# Shaping a nanobody against a saposin B-type domain

The starting design is a 116-residue nanobody that lies across the helices of its target, a saposin B-type domain-containing protein from Diabrotica balteata.

Target: MKTTLFLAVLACVGLTVYGQKNDFFCDTCVSFATAIQNFVKEEIPLDQVEKDAQALCDLLPGDLKTFCEKDLLPEVEKIYNAVSSTSPQEICQDLELC

Starting nanobody: QVQLQESGGGLVQAGGSLRLSCAASGNISDFIYVGWYRQAPGKEREFVAGILGGIIFYADSVKGRFTISRDNAKNTVYLQMNSLKPEDTAVYYCAAVYSKSPTTYWGQGTQVTVSS

Predicted structure:
């Protein structure tokens, strides 16, 4: 299974405290899926989770916002249905974002 | 419903430090995301630092100088700003996304002025 870092062009966005460069997309996916898991625990319905996810993407900087909007938002329903039985880490691996 | 209030801004000389606080009326342990943004006169608002879950992000221009943190006991998010430069002059805002509400909450802002 390939854990491919997608291009050096995204490597130096300046999001560095957590670690390095290319891990940010995987880490962002895991944090996003964990947020959805928390919404599911709070019994927030899917349509509201989709709105909350959009609002979250709007706050992220630069390339993370683009990644959130283009690679994470389309998967919200899949993540929503999976978090009760599959960990956020595994979900992001299945989406090939880790 | 949830209110955010920034404080700690002021006038400081270049090379100096300030700590901004973002106090919340709701429980910050329920925040999925909290971040700091700034807007200088005549410029677009820009991202400074944020916490998403357990992950912390910084803008390149502040990396190594600014530290975002939160203190759940005081229900407050902080931005420690060190080695301040004149280009850090701006109104600083905190923003949050709450796990139980569908909206982004913004504070009213606090002015930071860095003199040379």
């Amino acid at each position: 299974m390939k854990t491919t870092l997608f291009l050096a062009v995204l490597a130096c966005v300046g999001l560095t405290v957590y670690g390095q460069k290319n891990d940010f997309f995987c880490d962002t996916c895991v944090s996003f899926a964990t947020a959805i898991q928390n919404f599911v625990k709070e019994e927030i319905p899917l349509d509201q989770v989709e709105k909350d996810a959009q609002a979250l993407c709007d706050l992220l900087p630069g390339d993370l916002k683009t990644f959130c909007e283009k690679d994470l938002l389309p998967e919200v329903e899949k993540i929503y249905n999976a978090v009760s039985s599959t960990s956020p880490q595994e979900i992001c691996q299945d989406l090939e974002l880790c | 419903q949830v209110q955010l209030q920034e404080s700690g801004g002021g006038l400081v000389q270049a090379g100096g430090s300030l700590r901004l606080s973002c106090a919340a009326s709701g429980n910050i342990s329920d925040f999925i995301y909290v971040g700091w943004y700034r807007q200088a006169p005549g410029k677009e608002r820009e991202f400074v630092a944020g916490i998403l879950g357990g992950i912390i992000f910084y803008a390149d221009s502040v990396k190594g100088r600014f530290t975002i943190s939160r203190d759940n006991a005081k229900n407050t998010v902080y931005l420690q700003m060190n080695s301040l430069k004149p280009e850090d002059t701006a109104v600083y805002y905190c923003a949050a996304v709450y796990s139980k509400s569908p909206t982004t909450y913004w504070g009213q802002g606090t002015q930071v002025t860095v003199s040379s």

Numbering runs sequentially along each chain and follows no antibody scheme. In CDR1, the binder's I32 meets target A35 and F39, while its Y33 covers target L56, L59 and L60. CDR2 lies along target D27, S31 and L64, and CDR3 reaches target E42 and Q48. The binder's framework residues Y37 and W106 rest against target L59, and its F47 against target P61.

All structures and effects on binding here are computed estimates, not measurements. Each trial makes substitutions in the parent, the best nanobody so far, and is judged against it.

## The CDR3 tip and the neighboring loops

Is A59N/P102K predicted to improve recognition of the target?

Result: No, predicted recognition worsens sharply. The parent's P102 rests against target Q48, while its A59 has no steady partner. Replacing proline may loosen CDR3, but the variant has no reliable pose in which to check this.

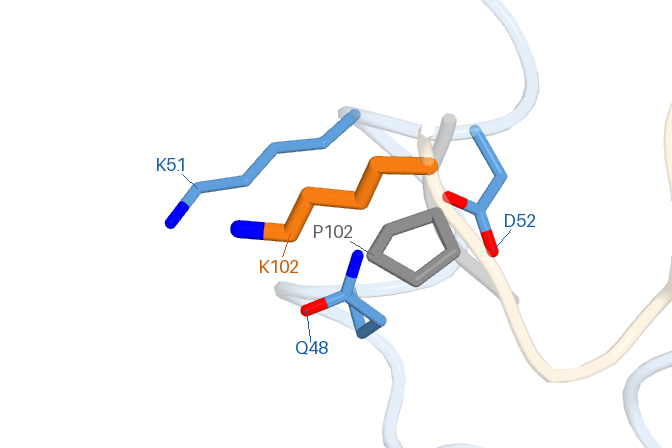
P102K near target Q48, K51 and D52, with the old side chain gray, the new one orange and target residues blue. Dashes in these pictures mark polar contacts in a single prediction; some don't hold up in repeat predictions, and the text doesn't count them.

Is the I32A/I56S/Y58R/P102L variant expected to bind worse than the parent?

Result: Yes, far worse. Binder positions 56 and 58 have no lasting target contact in the parent, so the likelier costs are shortening I32, which reaches target A35 and F39, and replacing P102. The variant's placement is too uncertain to tell.

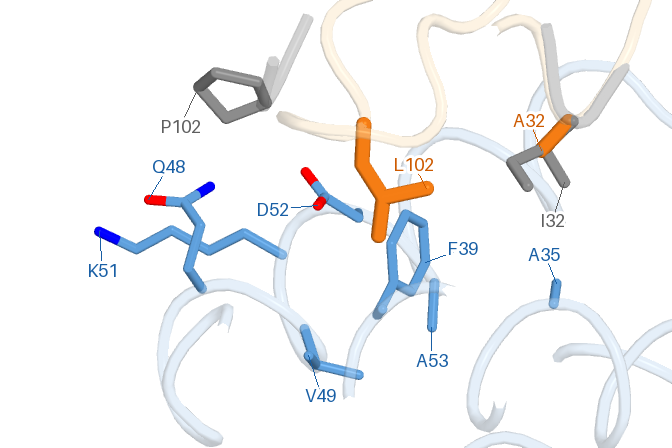
P102L and I32A laid onto the parent's pose, near target A35, F39, Q48 and D52.

Would swapping the parent for L52W/I55Q improve the modelled binding?

Result: No, it is a predicted setback. The binder's L52 nestles against target S31 and L56, with a backbone hydrogen bond to S31. Tryptophan loses that bond and spreads over target T28, F32, L56 and L60, while the new Q55 meets target S31 instead of D27. The pose shifts and contacts with target A35 and E42 disappear, suggesting that the ring is too bulky.

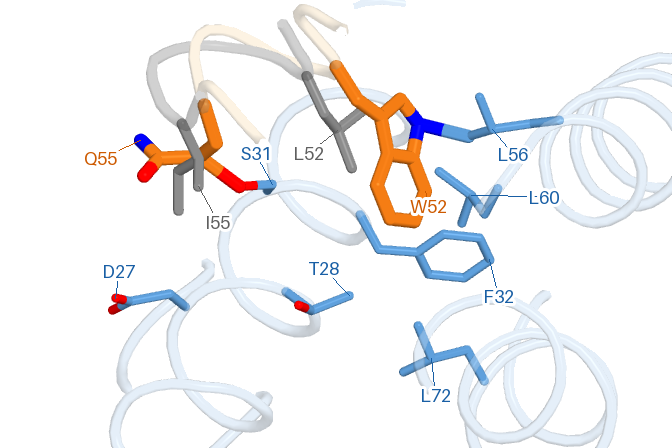
L52W and I55Q among target D27, T28, S31, F32, L56 and L60.

Does Y33V/Y58M improve computed recognition of the target?

Result: No, computed recognition worsens. The binder's Y33 spans target L56, L59 and L60, whereas valine reaches only L59. Small contacts appear elsewhere, but the binder's L52 also leaves target L56. Since binder position 58 has no steady contact either way, poorer coverage of the leucines is the likelier cause.

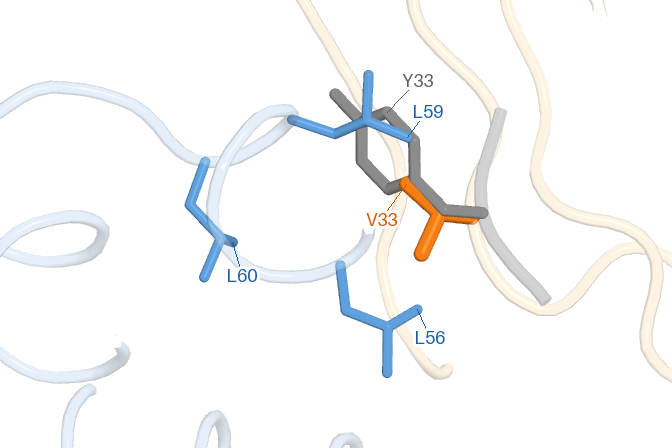
Y33V beside target L56, L59 and L60.

Is I56L/P102K predicted to bind worse than the parent?

Result: Yes, much worse, and no convincing pose emerges. I56L is a mild change at a position without a steady target partner. Suspicion again falls on losing the binder's P102, which sits against target Q48, although it is never changed alone.

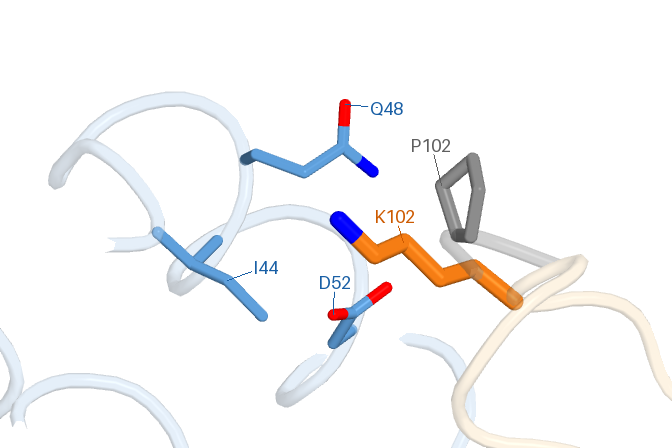
P102K near target I44, Q48 and D52.

## The face around target F39 and L56

Would replacing the parent with I32V/S99T improve predicted binding?

Result: Yes, it is a predicted improvement. The binder's V32 keeps the contacts with target A35 and F39 and also touches target L56. Its S99 only grazes target F39 and I44, but threonine, with an extra methyl group, settles against target N38 and F39. Either substitution could supply the gain, and both carry forward.

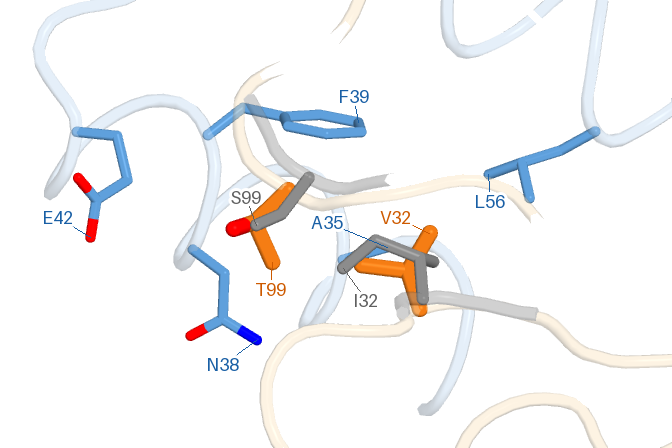
I32V and S99T with target A35, N38, F39, E42 and L56.

Is I55N/Y98V expected to improve recognition of the target?

Result: No, recognition is expected to worsen. Asparagine trades the contacts of binder I55 with target D27 and T28 for a hydrogen bond to target S31, apparently a poor exchange. Binder position 98 only brushes target F39 before and after, though the tyrosine might also support its own loop.

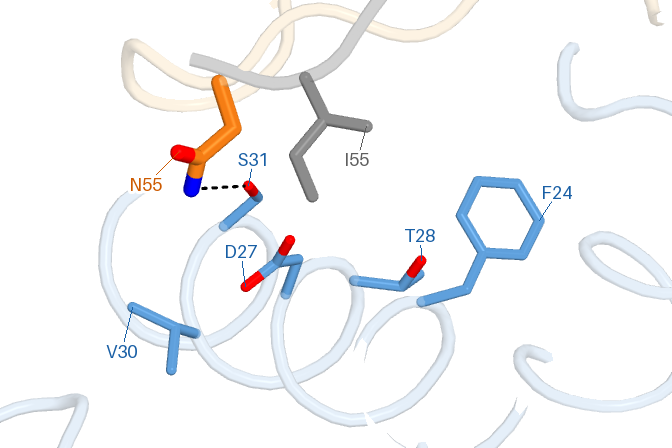
I55N near target F24, D27, T28 and S31.

Is V32S/V97T worse than the parent in modelled binding?

Result: Yes, far worse in the model, which cannot place it dependably. The parent's V32 touches target A35, F39 and L56, and its V97 skims target L59. Both substitutions bring hydroxyl groups to a greasy surface, where they probably find little to replace their bonds with water.

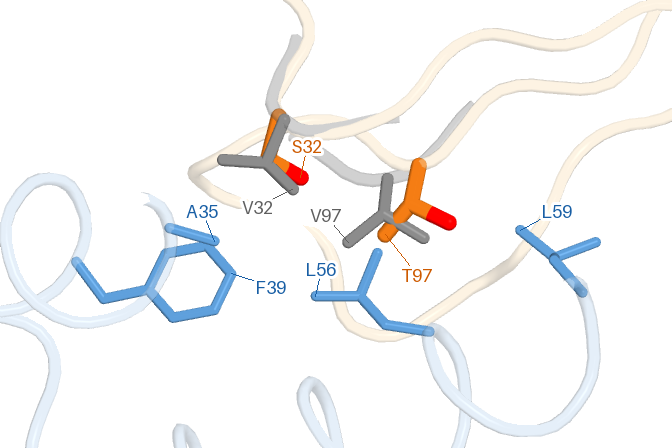
V32S and V97T facing target A35, F39, L56 and L59.

Would exchanging the parent for G54K/V97I improve computed binding?

Result: Yes, the computation shows an improvement. Where the binder's V97 hardly reaches target L59, the longer isoleucine lies against target A55, L56 and L59. The backbone of binder P102 also gains a hydrogen bond to target Q48. Binder position 54 stays marginal to target S31, so better filling by I97 is the likelier explanation. Both substitutions are kept.

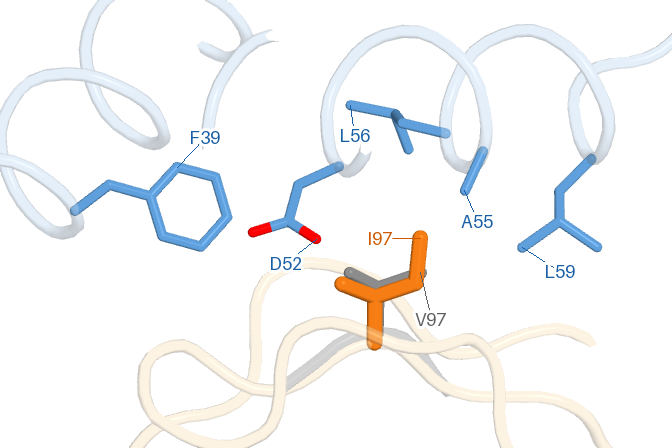
V97I near target D52, A55, L56 and L59.

Does V32W/F57Y improve predicted recognition of the target?

Result: No, predicted recognition falls steeply. The binder's W32 reaches beyond target A35 and F39 to F32, D52, A53 and L56. Its Y57 hydrogen-bonds to target T28 and keeps target F24 and L64, but loses L60 and P61. Meanwhile, binder I55 leaves target F24 and T28, and P102's bond to target Q48 breaks. The tryptophan may be wedging the partners out of register.

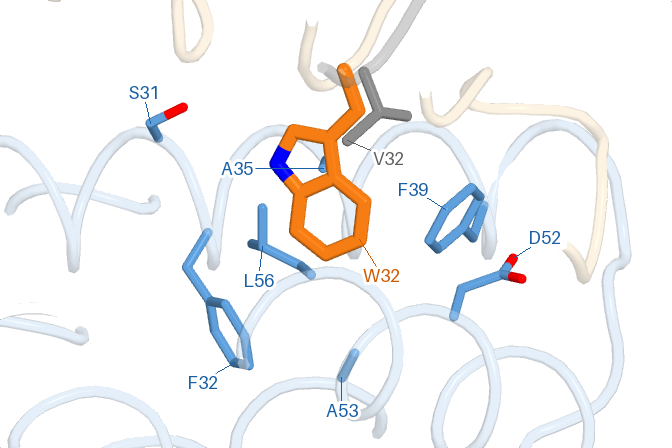
V32W among target F32, A35, F39, D52, A53 and L56.

## The polar patches at target S31 and E42

Is V32I/G53D/I55T/F57Y predicted to bind worse than the parent?

Result: No, it is predicted to bind better. The binder's restored I32 keeps target A35 and F39. Its D53 hydrogen-bonds to target S31 and touches T34, where glycine offers almost nothing. Binder T55 exchanges isoleucine's contacts with target F24, D27 and T28 for hydrogen bonds to S31 and the D27 backbone. Binder Y57 again gives up target L60 and P61 and bonds to T28.

This polar network plausibly outweighs losing P102's bond to target Q48 and bringing binder D30 near the like-charged target E42. All four substitutions carry forward, with none individually credited. F57Y is evidently tolerable, which points further to tryptophan in the previous trial.

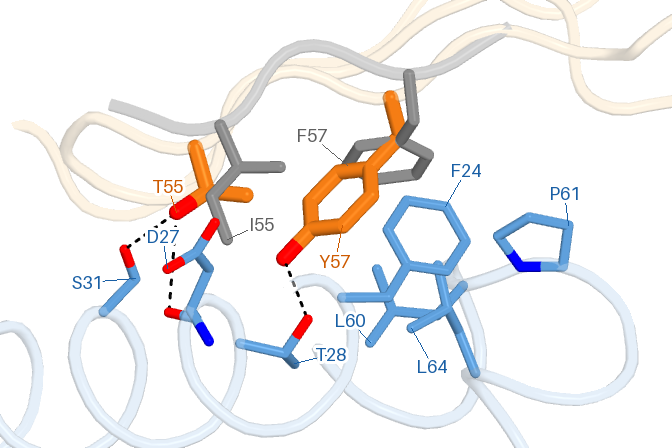
F57Y and I55T with target F24, D27, T28, S31 and L64.

Would swapping the parent for K100R/T103G improve expected binding?

Result: No, it is predicted to be a lateral change, so the parent stays. The binder's R100 keeps lysine's salt bridge to target E42 and lies closer against it. Its G103 makes a backbone hydrogen bond to target D52, which threonine only brushes. Either positive side chain seems to serve, and the added contacts bring no clear gain.

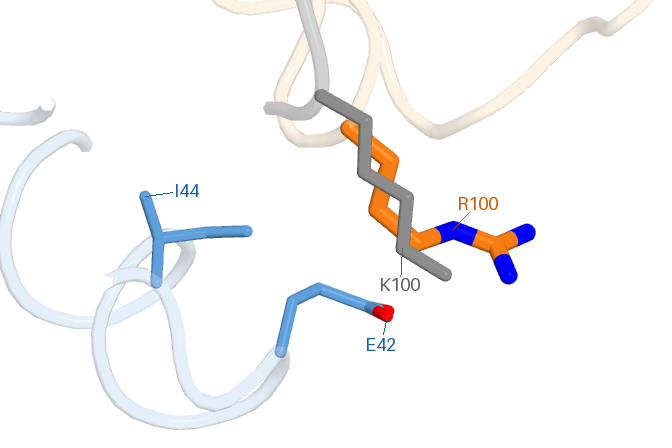
K100R beside target E42 and I44.

## The leucine patch and its borders

Is D30P/Y33L/I97R/P102L modelled to improve recognition of the target?

Result: No, modelled recognition is far poorer, with no trustworthy pose. Replacing binder D30 removes a like charge near target E42, but Y33L takes the aromatic ring off target L56 and L59, and I97R brings a charge to those same leucines. P102L also removes the CDR3 proline, now only lightly touching the target. Any of these could contribute.

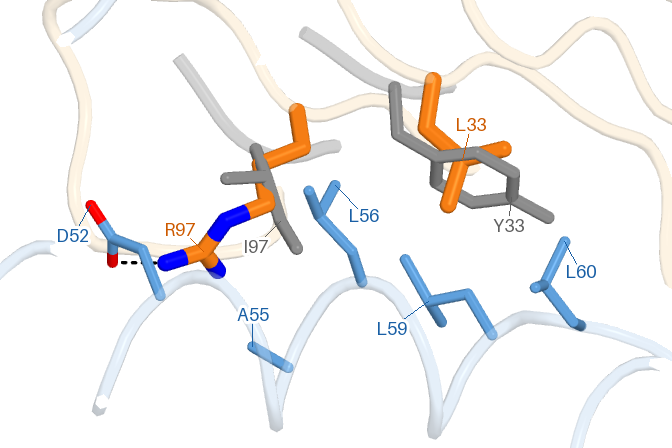
I97R and Y33L near target D52, A55, L56, L59 and L60.

Is Y57D/S101Y expected to bind worse than the parent?

Result: Yes, much worse. Aspartate at binder position 57 keeps target F24 but loses L64 and the hydrogen bond to T28, and its charge probably suits this nonpolar spot poorly. The binder's Y101 makes no steady contact, whereas S101 has a backbone hydrogen bond to target Q48. Binder T99 also leaves target N38.

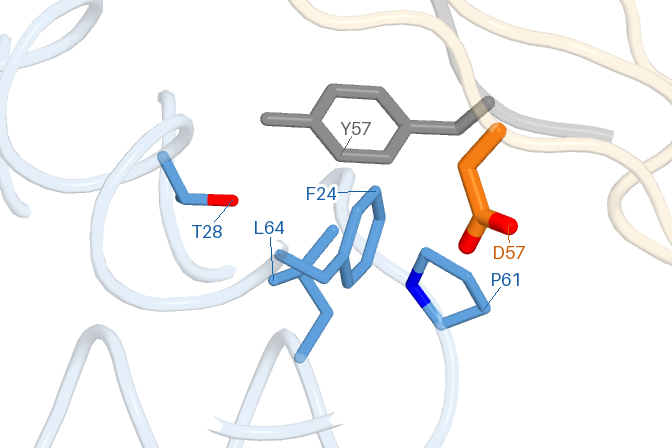
Y57D near target F24, T28, P61 and L64.

Would trading the parent for L52S/K54I improve predicted binding?

Result: No, it is a large predicted setback. The binder's S52 still hydrogen-bonds to target S31 but cannot reach target L56. Its I54 gains contacts with target D27, V30 and S31, where lysine is marginal. However, binder Y33 loses target L56, and binder D53 loses its bond to target S31. Leucine may act as a spacer that keeps these neighbors seated.

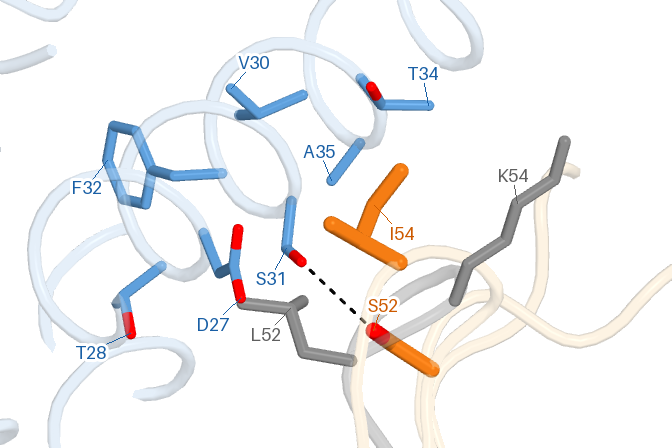
L52S and K54I along target D27, V30, S31, F32 and T34.

Does I32V/Y57L/S101N/T104D improve computed recognition of the target?

Result: No, computed recognition drops a long way. The binder's V32 preserves contact with target A35 and F39, but its L57 keeps only target L64, losing F24 and the T28 bond. Binder N101 lacks serine's backbone bond to target Q48, D104 scarcely reaches threonine's partner, target L59, and T99 leaves target N38 and E42. Valine at 32 has served before, so the other substitutions are more suspect.

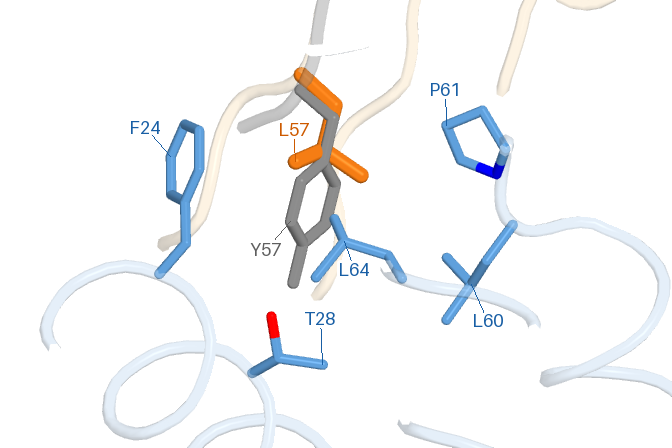
Y57L near target F24, T28, L60, P61 and L64.

Is I32D/Y33K predicted to bind worse than the parent?

Result: Yes, far worse, and its position on the target is unresolved. The parent's I32 and Y33 cover target A35, F39, L56 and L59. Burying charged groups against this hydrophobic surface would probably be costly.

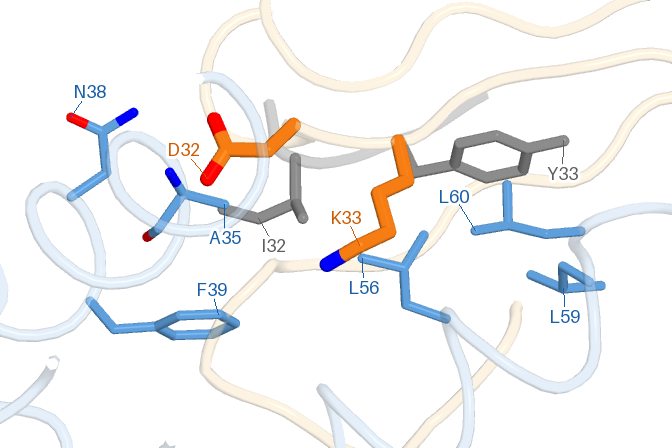
Y33K and I32D laid onto the parent's pose, near target A35, F39, L56 and L59.

Would swapping the parent for L52D/D53Y/I97G/S101M improve modelled binding?

Result: No, it is a severe predicted setback, without a credible pose. The substitutions put a charge where binder L52 meets target L56, remove the carboxylate bonded to target S31, strip the side chain covering target A55, L56 and L59, and replace the serine bonded to target Q48. Their separate costs cannot be distinguished.

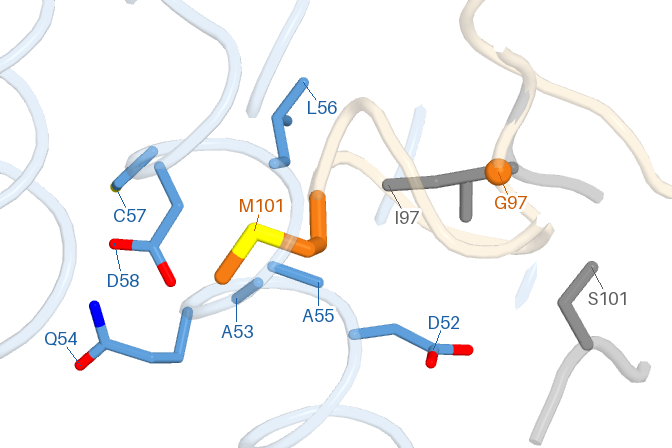
S101M and I97G laid onto the parent's pose, near target D52, A55 and L56.

## The whole interface

The best design is the starting nanobody with G53D/G54K/I55T/F57Y/V97I/S99T. It is predicted to bind far better than the start, and its interface is modelled with confidence.

Final nanobody: QVQLQESGGGLVQAGGSLRLSCAASGNISDFIYVGWYRQAPGKEREFVAGILDKTIYYADSVKGRFTISRDNAKNTVYLQMNSLKPEDTAVYYCAAIYTKSPTTYWGQGTQVTVSS

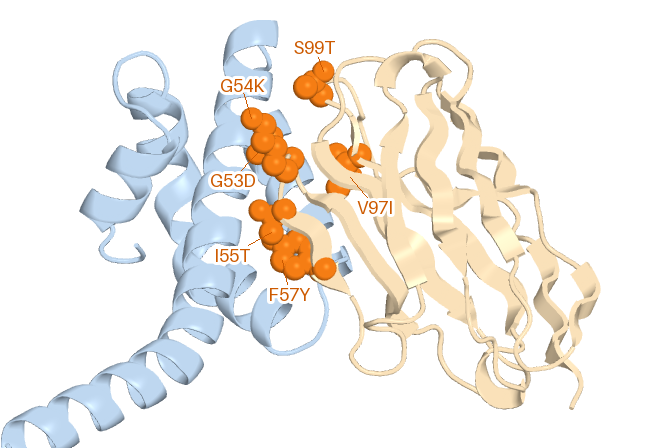
The final complex, with the target pale blue, the binder pale orange and side chains that differ from the start as orange spheres.

What does this target want from a binder? The predictions favor well-fitted nonpolar cover over target A35, F39, L56 and L59. That means isoleucine or valine at binder position 32, tyrosine at 33, leucine at 52 and isoleucine at 97, supported by framework Y37, F47 and W106.

Along target D27, T28 and S31, they favor hydrogen bonding from binder D53, T55 and Y57, whose ring also covers target F24 and L64. In CDR3, they favor threonine at 99 against target N38 and F39, lysine or arginine at 100 for target E42, and keeping S101 and P102 near target Q48.

The predictions argue against charged or small polar residues on the hydrophobic face, tryptophan at binder positions 32 or 52, and losing the ring at 33 or 57. Because every trial combines substitutions, these preferences are inferences from patterns, and extra contacts alone do not reliably improve predicted binding.